Student: The target is a four helix bundle protein from Roseibacillus: MAKGTQYELQERTYQFAVSVRRVLSEEDLPPVCWEDSKQLLRSSGSVGANYIEANDSLSQRDKIYRMRVARKEASESRHWARLLSQTLPASLRDEMATIEDEADQLARILTTIVKKLPPAE

The starting antibody Fv is: VH: EVKLQESGPSLVKPSQTLSLTCSVTGDSVTSGIWSWIRQFPGNRLEYMGFVFLQGLTFYNPSLKSRISITRDTSKNQYYLDLNSVTTEDTAVYYCANDLSFYWGQGTTVTVSS VL: DIELTQSPATLSVTPGNSVSISCRASQSLEDDNGFQWLFWYQQKSHESPRLLIKYADKLASGIPSRFSGSGSGTDFTLSINSVETEDLAVYFCQQQESSPSTFGGGTKLEIK

The two are predicted to dock like this:
């Protein structure tokens, strides 16, 4: 991931989702992790999907809504990654902590964007 | 490597329009939040406004309708226009990105008769 | 507009000692997610500001670990542990909780 570049935020959200899938597929997971992993897979993919939808929106109202959803999904991804950091096999915990940190950074970036969007109307 | 570089006149007469260009390399002005910030003599910093996404803008109410921020995606540049300047607009003008926190070098603009 | 009040305005220190700079906001900089929208910059003479600390307590990339940030809500602190001569600069806080973004008045760090 390029250092802090904003040119590739869409690509950054894509690579975030890829990293989640890579880590969760490295080895068999204990049953306690199964539901949390499913949730992280869904939420991590949704960050970029909603960011793309926001960029393609034809109205200010839809753009704000989709950007807020992208932020929510990044925050939710942080939550699931934080839970998994406590329950994954020790061999995966450092990688999951990296995912948690990236989700946190994406949530902050997306919140900055939402804060700066003009109100609908 | 991301670089931002301000350019424009260093001297502007009162009542004229101050026009500055920010040239961006290593990133695209179509992505991100691209701002103008100025620093007055005595170090006080003032956030002037930004442009982002498909040309959406925000302007600091302190500048009211005097300010315009635009961009040219084909040149990968964005611009500041500040109308009806006075000596109080003498400052160092910076372009910056609010998401990556890169700042330009700054350009000094003096408003004087 | 959220006002940011920095103190002290000027600070003089012998290299090797530690310092703290305060930034107080007129309104909370904490959002609904618990994020603190306070940033710290260093500006050396004839240079543009350089980001030191993001979100109150996260060290920016490439910044030495002797810099740290703390605080929440309305009260924030930049700490420089074991000051070096290269740290001669003016330090600013910035808030991004409310538009327009605003800056503190700056703290000048002088080296004895």
């Amino acid at each position: 991931m390029a250092k802090g570049t904003q040119y590739e935020l869409q690509e950054r959200t894509y690579q975030f989702a890829v990293s989640v899938r890579r880590v969760l597929s490295e080895e068999d997971l204990p049953p306690v992790c199964w539901e949390d992993s499913k949730q992280l897979l869904r939420s991590s993919g949704s960050v970029g999907a909603n960011y793309i939808e926001a960029n393609d929106s034809l109205s200010q109202r839809d753009k704000i809504y989709r950007m807020r959803v992208a932020r929510k999904e990044a925050s939710e991804s942080r939550h699931w990654a934080r839970l998994l950091s406590q329950t994954l096999p020790a061999s995966l915990r450092d990688e999951m902590a990296t995912i948690e940190d990236e989700a946190d950074q994406l949530a902050r970036i997306l919140t900055t964007i939402v804060k700066k969007l003009p109100p609908a109307e | 490597e991301v670089k931002l570089q301000e350019s424009g006149p260093s001297l502007v007469k009162p009542s004229q329009t101050l026009s500055l260009t920010c040239s961006v390399t290593g990133d695209s002005v179509t992505s991100g939040i691209w701002s103008w910030i100025r620093q007055f003599p005595g170090n006080r910093l003032e956030y002037m406004g930004f442009v982002f996404l498909q040309g959406l803008t925000f302007y600091n109410p302190s500048l009211k309708s005097r300010i315009s921020i635009t961009r040219d995606t084909s040149k990968n540049q964005y611009y500041l226009d500040l109308n009806s300047v006075t000596t109080e607009d003498t400052a160092v003008y910076y372009c910056a990105n609010d998401l990556s926190f890169y700042w330009g070098q700054g350009t000094t603009v003096t408003v004087s008769s | 507009d959220i006002e940011l009040t920095q103190s002290p305005a000027t600070l003089s220190v012998t290299p090797g000692n530690s310092v703290s700079i305060s930034c107080r906001a007129s309104q909370s900089l904490e959002d609904d997610n618990g994020f603190q929208w306070l940033f710290w910059y260093q500006q050396k003479s004839h240079e543009s500001p350089r980001l030191l600390i993001k979100y109150a307590d996260k060290l920016a990339s490439g910044i030495p670990s002797r810099f740290s940030g703390s605080g929440s809500g309305t009260d924030f602190t930049l700490s420089i542990n074991s000051v070096e001569t290269e740290d001669l600069a003016v330090y600013f806080c910035q808030q991004q909780e409310s538009s327009p973004s605003t800056f503190g008045g700056g703290t000048k760090l002088e080296i004895k």

How does it sit?

Tutor: I number each antibody chain sequentially, prefixing heavy residues with H: and light with L:, and leave target residues bare. The Fv lies mainly along the helix running from A107 to K116. L:F35, L:W37 and L:Y55 cover the stretch from A107 to K115, while H:I33, H:F52 and H:L99 gather around I113. H:D98 forms a salt bridge with K116, L:E97 forms one with K115, and CDR-H2 reaches across to N55 and K63. All structures and changes in binding here are computed, not measured.

Student: What does H:D27->T + L:K58->Y do?

Tutor: It ranks lower than the start, which remains the parent, the design each step builds on. H:D27 in CDR-H1 hydrogen bonds to the Y7 backbone, while L:K58 in CDR-L2 sits near the like-charged R108. Removing that repulsion sounds helpful, but the variant has no reliable pose to explain the result.

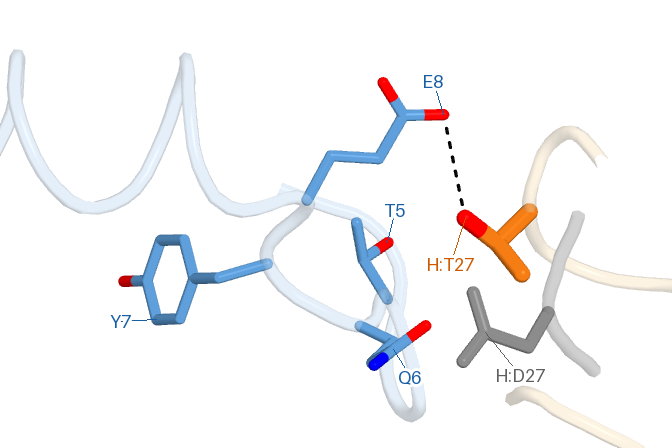
H:D27->T beside Y7 and E8, with the old side chain gray, the new one orange and target residues blue. Throughout, dashed lines are the polar contacts of just the one model drawn; a bond that most other predictions lack is treated as absent in the text.

Student: And L:W37->E + L:Q96->N?

Tutor: This pair is expected to enhance affinity and becomes the parent. In CDR-L1, the tryptophan lying over T111, T112 and K115 gives way to a glutamate that hydrogen bonds to T112. In CDR-L3, glutamine only grazes the target, whereas the shorter asparagine rests on T112 and hydrogen bonds to K116. Polar partners seem to suit this patch, though either mutation could be responsible.

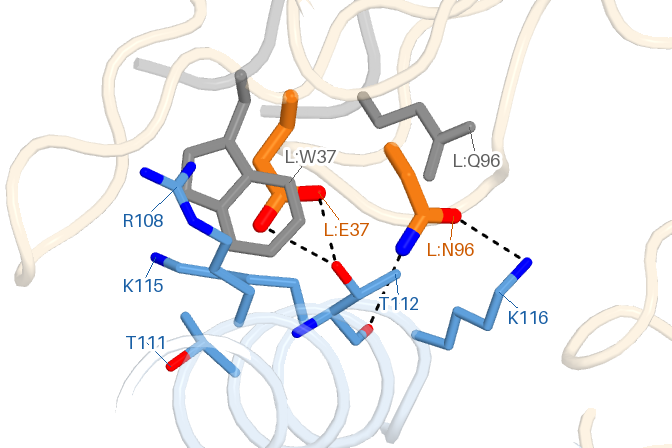
L:W37->E + L:Q96->N near T112, K115 and K116.

Student: What about H:Q54->V + L:Y55->M?

Tutor: The predicted effect is negative. Valine keeps a backbone hydrogen bond to K63 but loses N55. Methionine lacks the tyrosine hydroxyl, giving up hydrogen bonds to T112 and the R108 backbone, and hardly reaches either residue. L:E37 also leaves T112, so the cost may be spread across this polar network.

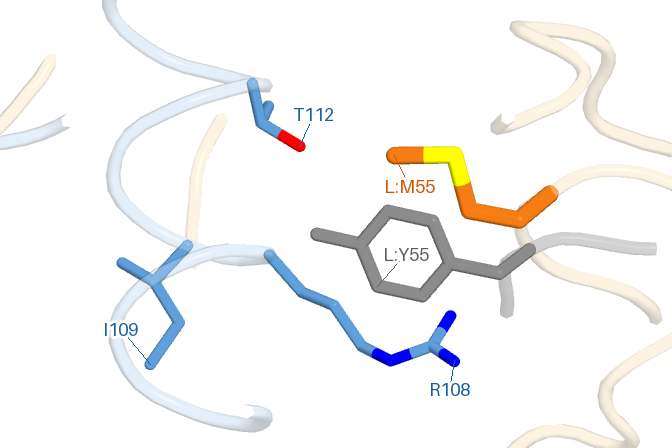
L:Y55->M beside R108, I109 and T112.

Student: How does H:L53->Q + L:N96->T fare?

Tutor: It ranks far lower, and no dependable pose emerges. The parent's H:L53 nestles among Y51, A54, N55, K63 and M67, where a polar amide may fit poorly. Threonine might also be too short to keep L:N96's hydrogen bond to K116.

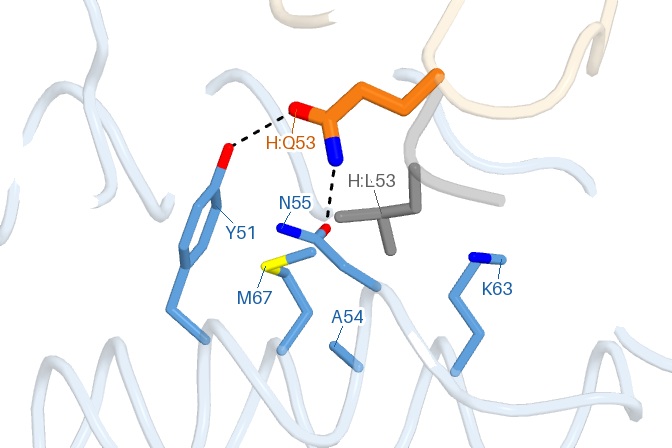
H:L53->Q among Y51, A54, N55, K63 and M67.

Student: Suppose we take H:F50->M + L:Y55->H.

Tutor: That is a poorer predicted binder. Methionine covers K116 and L117 as phenylalanine does. Histidine still lies against R108 but makes neither of tyrosine's hydrogen bonds, perhaps because it is shorter. H:Q54's backbone bonds and the salt bridge from L:D32 to K115 disappear too.

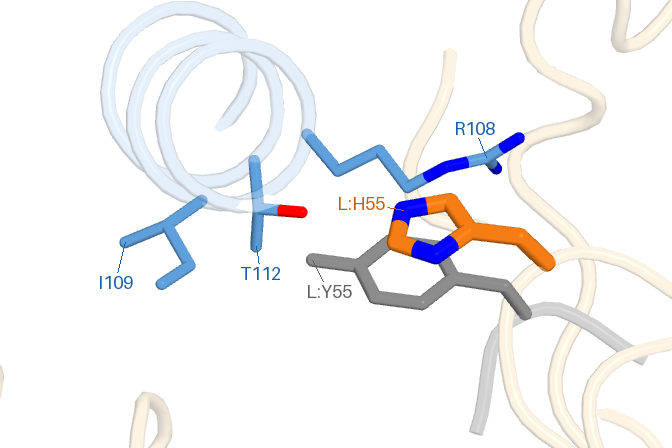
L:Y55->H near R108 and T112.

Student: And H:F52->D + L:N33->V?

Tutor: It is predicted to bind much more weakly, with no trustworthy placement. H:F52 contacts M67 and I113, and putting a charge against those hydrophobic side chains is probably costly. Valine also cannot replace the side-chain hydrogen bonding of L:N33, which bonds to T111 in the parent.

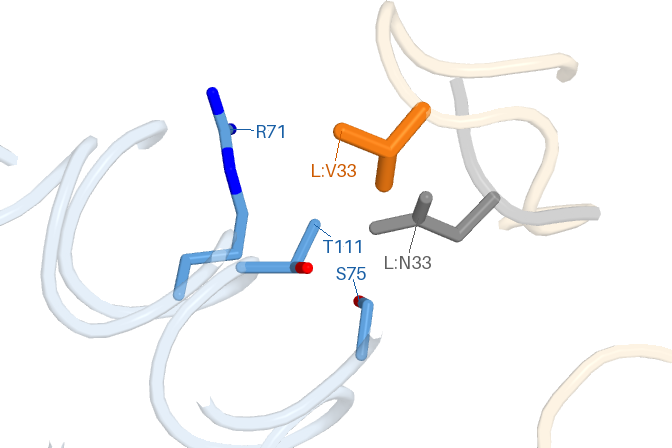
L:N33->V near R71, S75 and T111.

Student: What happens with H:D98->F + L:F35->V?

Tutor: The predicted effect is strongly negative. Phenylalanine removes the CDR-H3 charge that pairs with K116, and valine offers less surface than the ring lying on A107, R108 and T111. The pose is uncertain, so these are only candidate explanations.

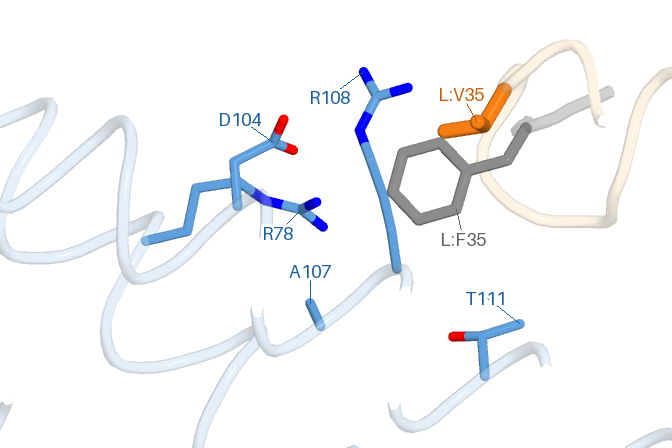
L:F35->V beside A107, R108 and T111.

Student: How about L:Y55->K + L:E97->M?

Tutor: Expect a large reduction in affinity. Lysine keeps a hydrogen bond to T112 but loses R108, whose charge it shares. Methionine touches K115 but cannot form a salt bridge, and L:D32's bridge goes as well. Leaving K115 without these acidic partners plausibly contributes.

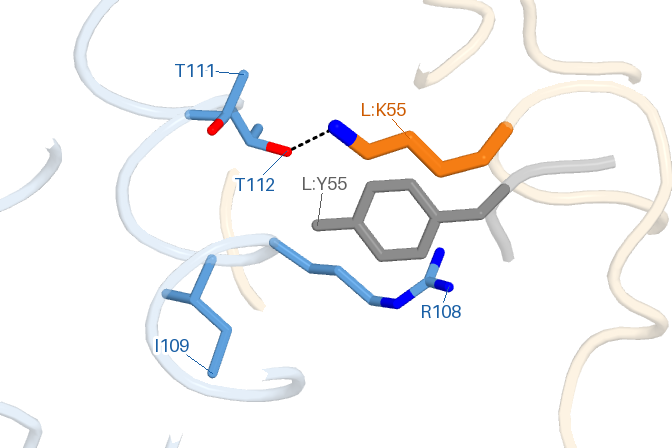
L:Y55->K near R108 and T112.

Student: What does H:L56->W + L:D31->N give?

Tutor: A much poorer predicted binder, with no settled pose. H:L56 in CDR-H2 fits among Q60, K63 and L117, where tryptophan may be too bulky. L:D31 rests on T111, and asparagine preserves its shape while removing a negative charge near a basic helix.

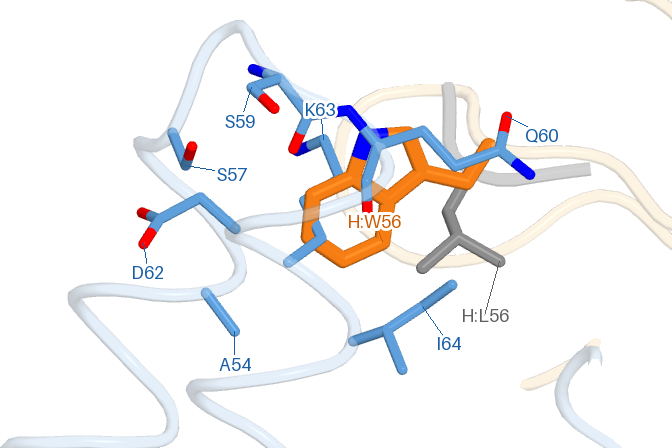
H:L56->W, laid onto the parent's pose, near Q60, K63 and I64.

Student: And H:Q54->N + H:G55->D?

Tutor: It is predicted to bind more tightly, so both mutations carry forward. Asparagine hydrogen bonds to the N55 backbone, replacing glutamine's contacts with N55 and K63. Glycine has no consistent contact, but aspartate forms a salt bridge with K63. That charge pairing is an appealing explanation, though it is not tested alone.

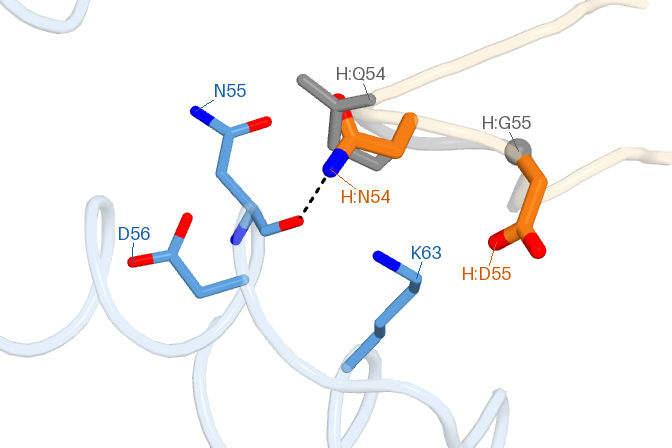
H:Q54->N + H:G55->D beside N55, D56 and K63.

Student: What comes of H:L56->F + L:Y55->L?

Tutor: It ranks far below the new parent and cannot be placed with confidence. A rigid ring may not fit leucine's space by Q60, K63 and L117. On the light chain, leucine has no hydroxyl for tyrosine's bonds to R108 and T112.

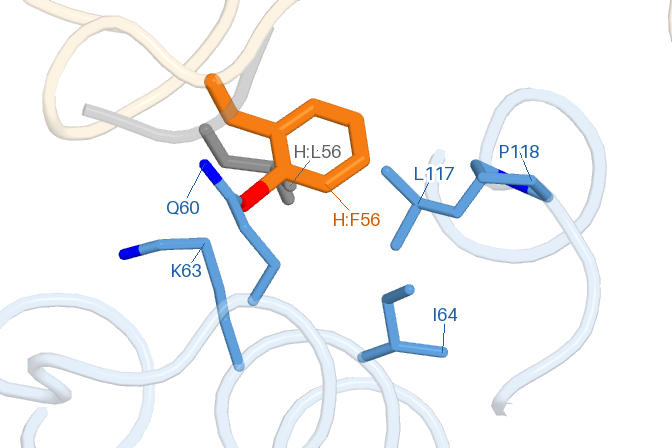
H:L56->F among Q60, K63, L117 and P118.

Student: What about H:L56->T alone?

Tutor: That is expected to reduce affinity sharply, again without a reliable pose. Here the loss belongs to one position. Threonine is shorter and more polar, so I infer that leucine's hydrophobic reach toward L117 and the stems of Q60 and K63 matters.

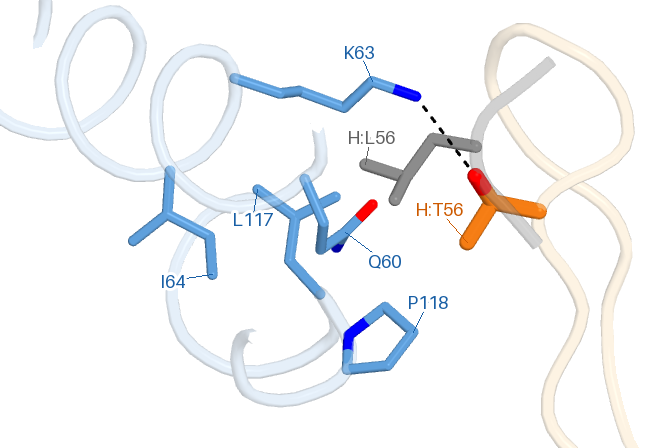
H:L56->T near Q60, K63 and L117.

Student: How does H:I33->M + H:T57->I compare?

Tutor: It ranks higher and is the new parent. The longer, flexible methionine keeps I113 and adds contact with K116. Position H:57 only brushes Q60 and P118 with either side chain. Extra packing may help, but the credit cannot be divided. H:D55's salt bridge to K63 vanishes here, so it appears dispensable.

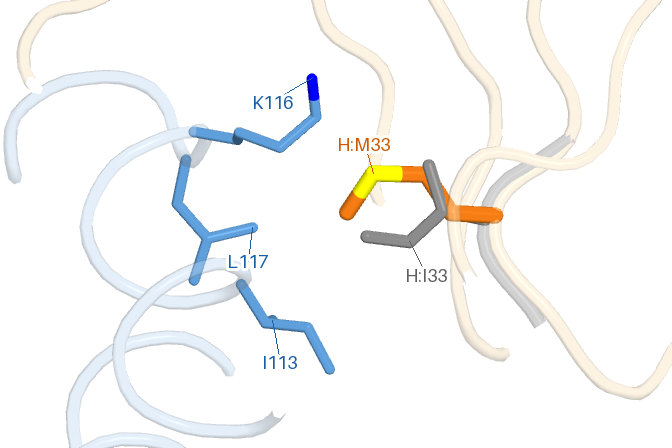
H:I33->M beside I113, K116 and L117.

Student: And H:L56->E + L:E97->W?

Tutor: Predicted binding is far weaker. Glutamate hydrogen bonds to Q60 and still touches L117, but loses leucine's contacts with K63 and P118. Tryptophan lies on K115 without balancing its charge, and L:D32's salt bridge also breaks. The new hydrogen bond apparently cannot make up for these losses.

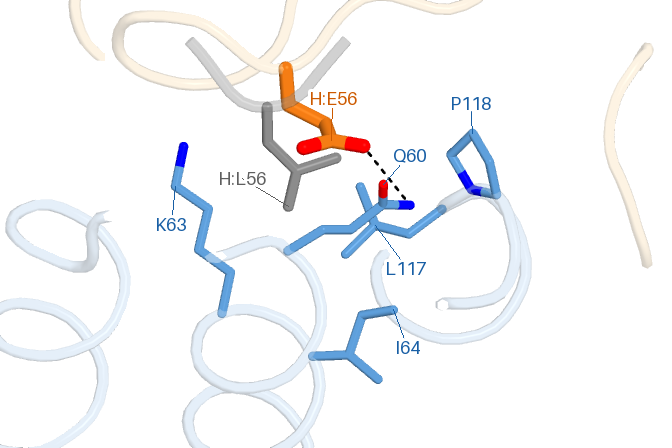
H:L56->E near Q60, K63, L117 and P118.

Student: What does L:E37->R do?

Tutor: Its predicted effect is large and negative. Arginine keeps a hydrogen bond to T112 and adds contact with T111 and K115, yet the pose shifts, and CDR-H2 loses M67 and its backbone bonds to N55 and K63. A long cation probably sits badly amid R108, K115 and K116, however much surface it touches.

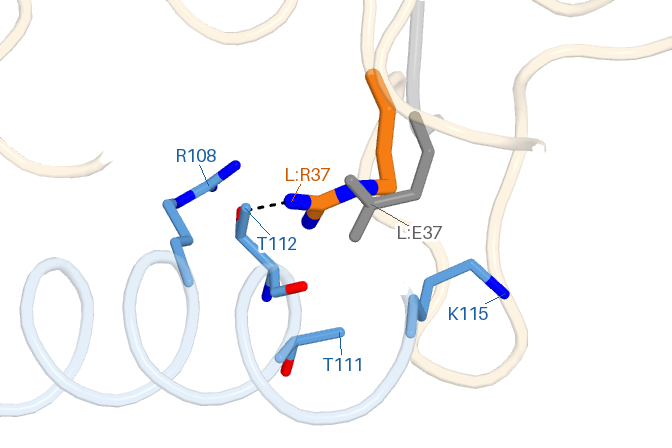
L:E37->R among R108, T111, T112 and K115.

Student: And H:L53->V + H:D98->N?

Tutor: It ranks much lower, with its placement unresolved. Both mutations look conservative, but valine has less reach toward Y51, A54, N55 and M67, and asparagine lacks the charge for the K116 salt bridge. Either could account for the drop.

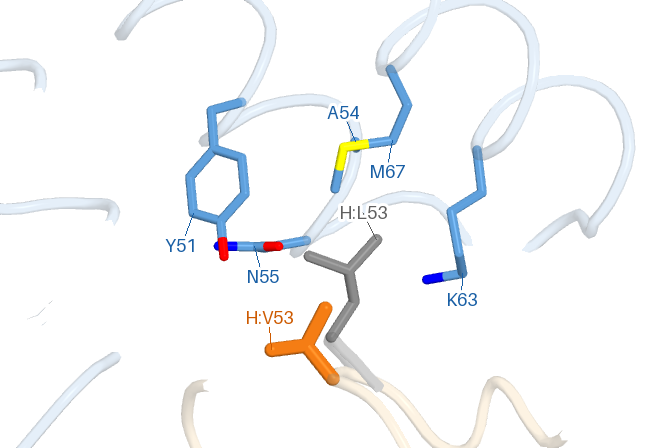
H:L53->V near Y51, A54, N55 and M67.

Student: What about L:F35->D?

Tutor: This mutation is expected to enhance affinity and is kept. The ring's contacts with A107 and T111 go, while aspartate stays against R108 and forms a salt bridge with it. Nearby, L:N33 trades its hydrogen bond with T111 for one with R78, and L:Y55 loses its bond to the R108 backbone. Matching R108's charge seems worth more than covering it with a hydrophobic group.

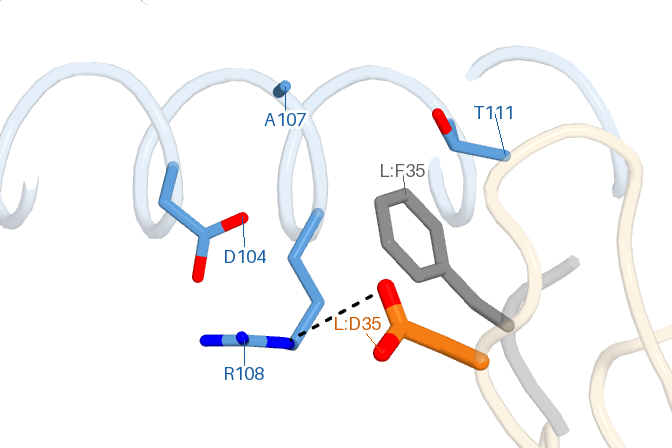
L:F35->D beside A107, R108 and T111.

Student: Which design is best overall?

Tutor: That one, combining H:I33->M + H:Q54->N + H:G55->D + H:T57->I + L:F35->D + L:W37->E + L:Q96->N. It ranks far higher than the start, and its predicted interface is confident. Its sequence is: VH: EVKLQESGPSLVKPSQTLSLTCSVTGDSVTSGMWSWIRQFPGNRLEYMGFVFLNDLIFYNPSLKSRISITRDTSKNQYYLDLNSVTTEDTAVYYCANDLSFYWGQGTTVTVSS VL: DIELTQSPATLSVTPGNSVSISCRASQSLEDDNGDQELFWYQQKSHESPRLLIKYADKLASGIPSRFSGSGSGTDFTLSINSVETEDLAVYFCQQNESSPSTFGGGTKLEIK

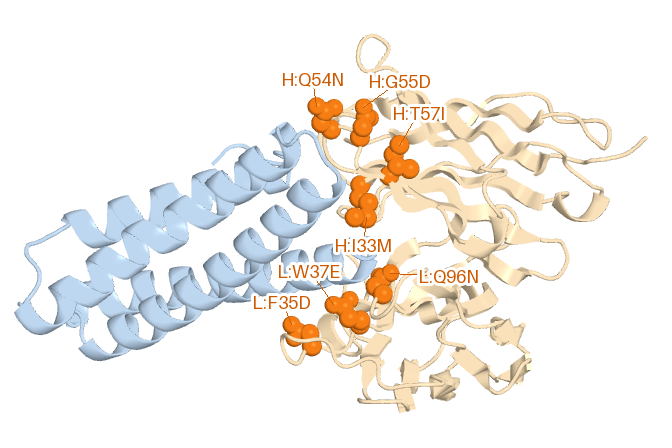
The final complex, with the target pale blue, the binder pale orange and side chains differing from the start as orange spheres.

Student: So what does this target want from a binder?

Tutor: The predictions favor acidic and polar side chains along its basic helix: L:D35 for R108, L:D32 and L:E97 for K115, and H:D98 for K116. Around them, L:E37 and L:Y55 hydrogen bond to T112, and L:N96 to K116.

Beside that, they favor hydrophobic side chains of matching size. H:L53 sits against Y51, A54 and M67, H:L56 against K63, L117 and P118, and H:F52 against M67, I113 and L117. H:F50 and H:M33 cover K116, H:L99 meets I113, and H:N54 ties the CDR-H2 backbone to N55 and K63.

They argue against adding positive charge near the basic helix, neutralizing the partners of K115 and K116, replacing L:Y55, or making the CDR-H2 hydrophobic residues polar or differently sized. The evidence is clearest for aspartate at L:35, leucine at H:56 and avoiding arginine at L:37, since the rest comes from paired mutations or modelled contacts alone.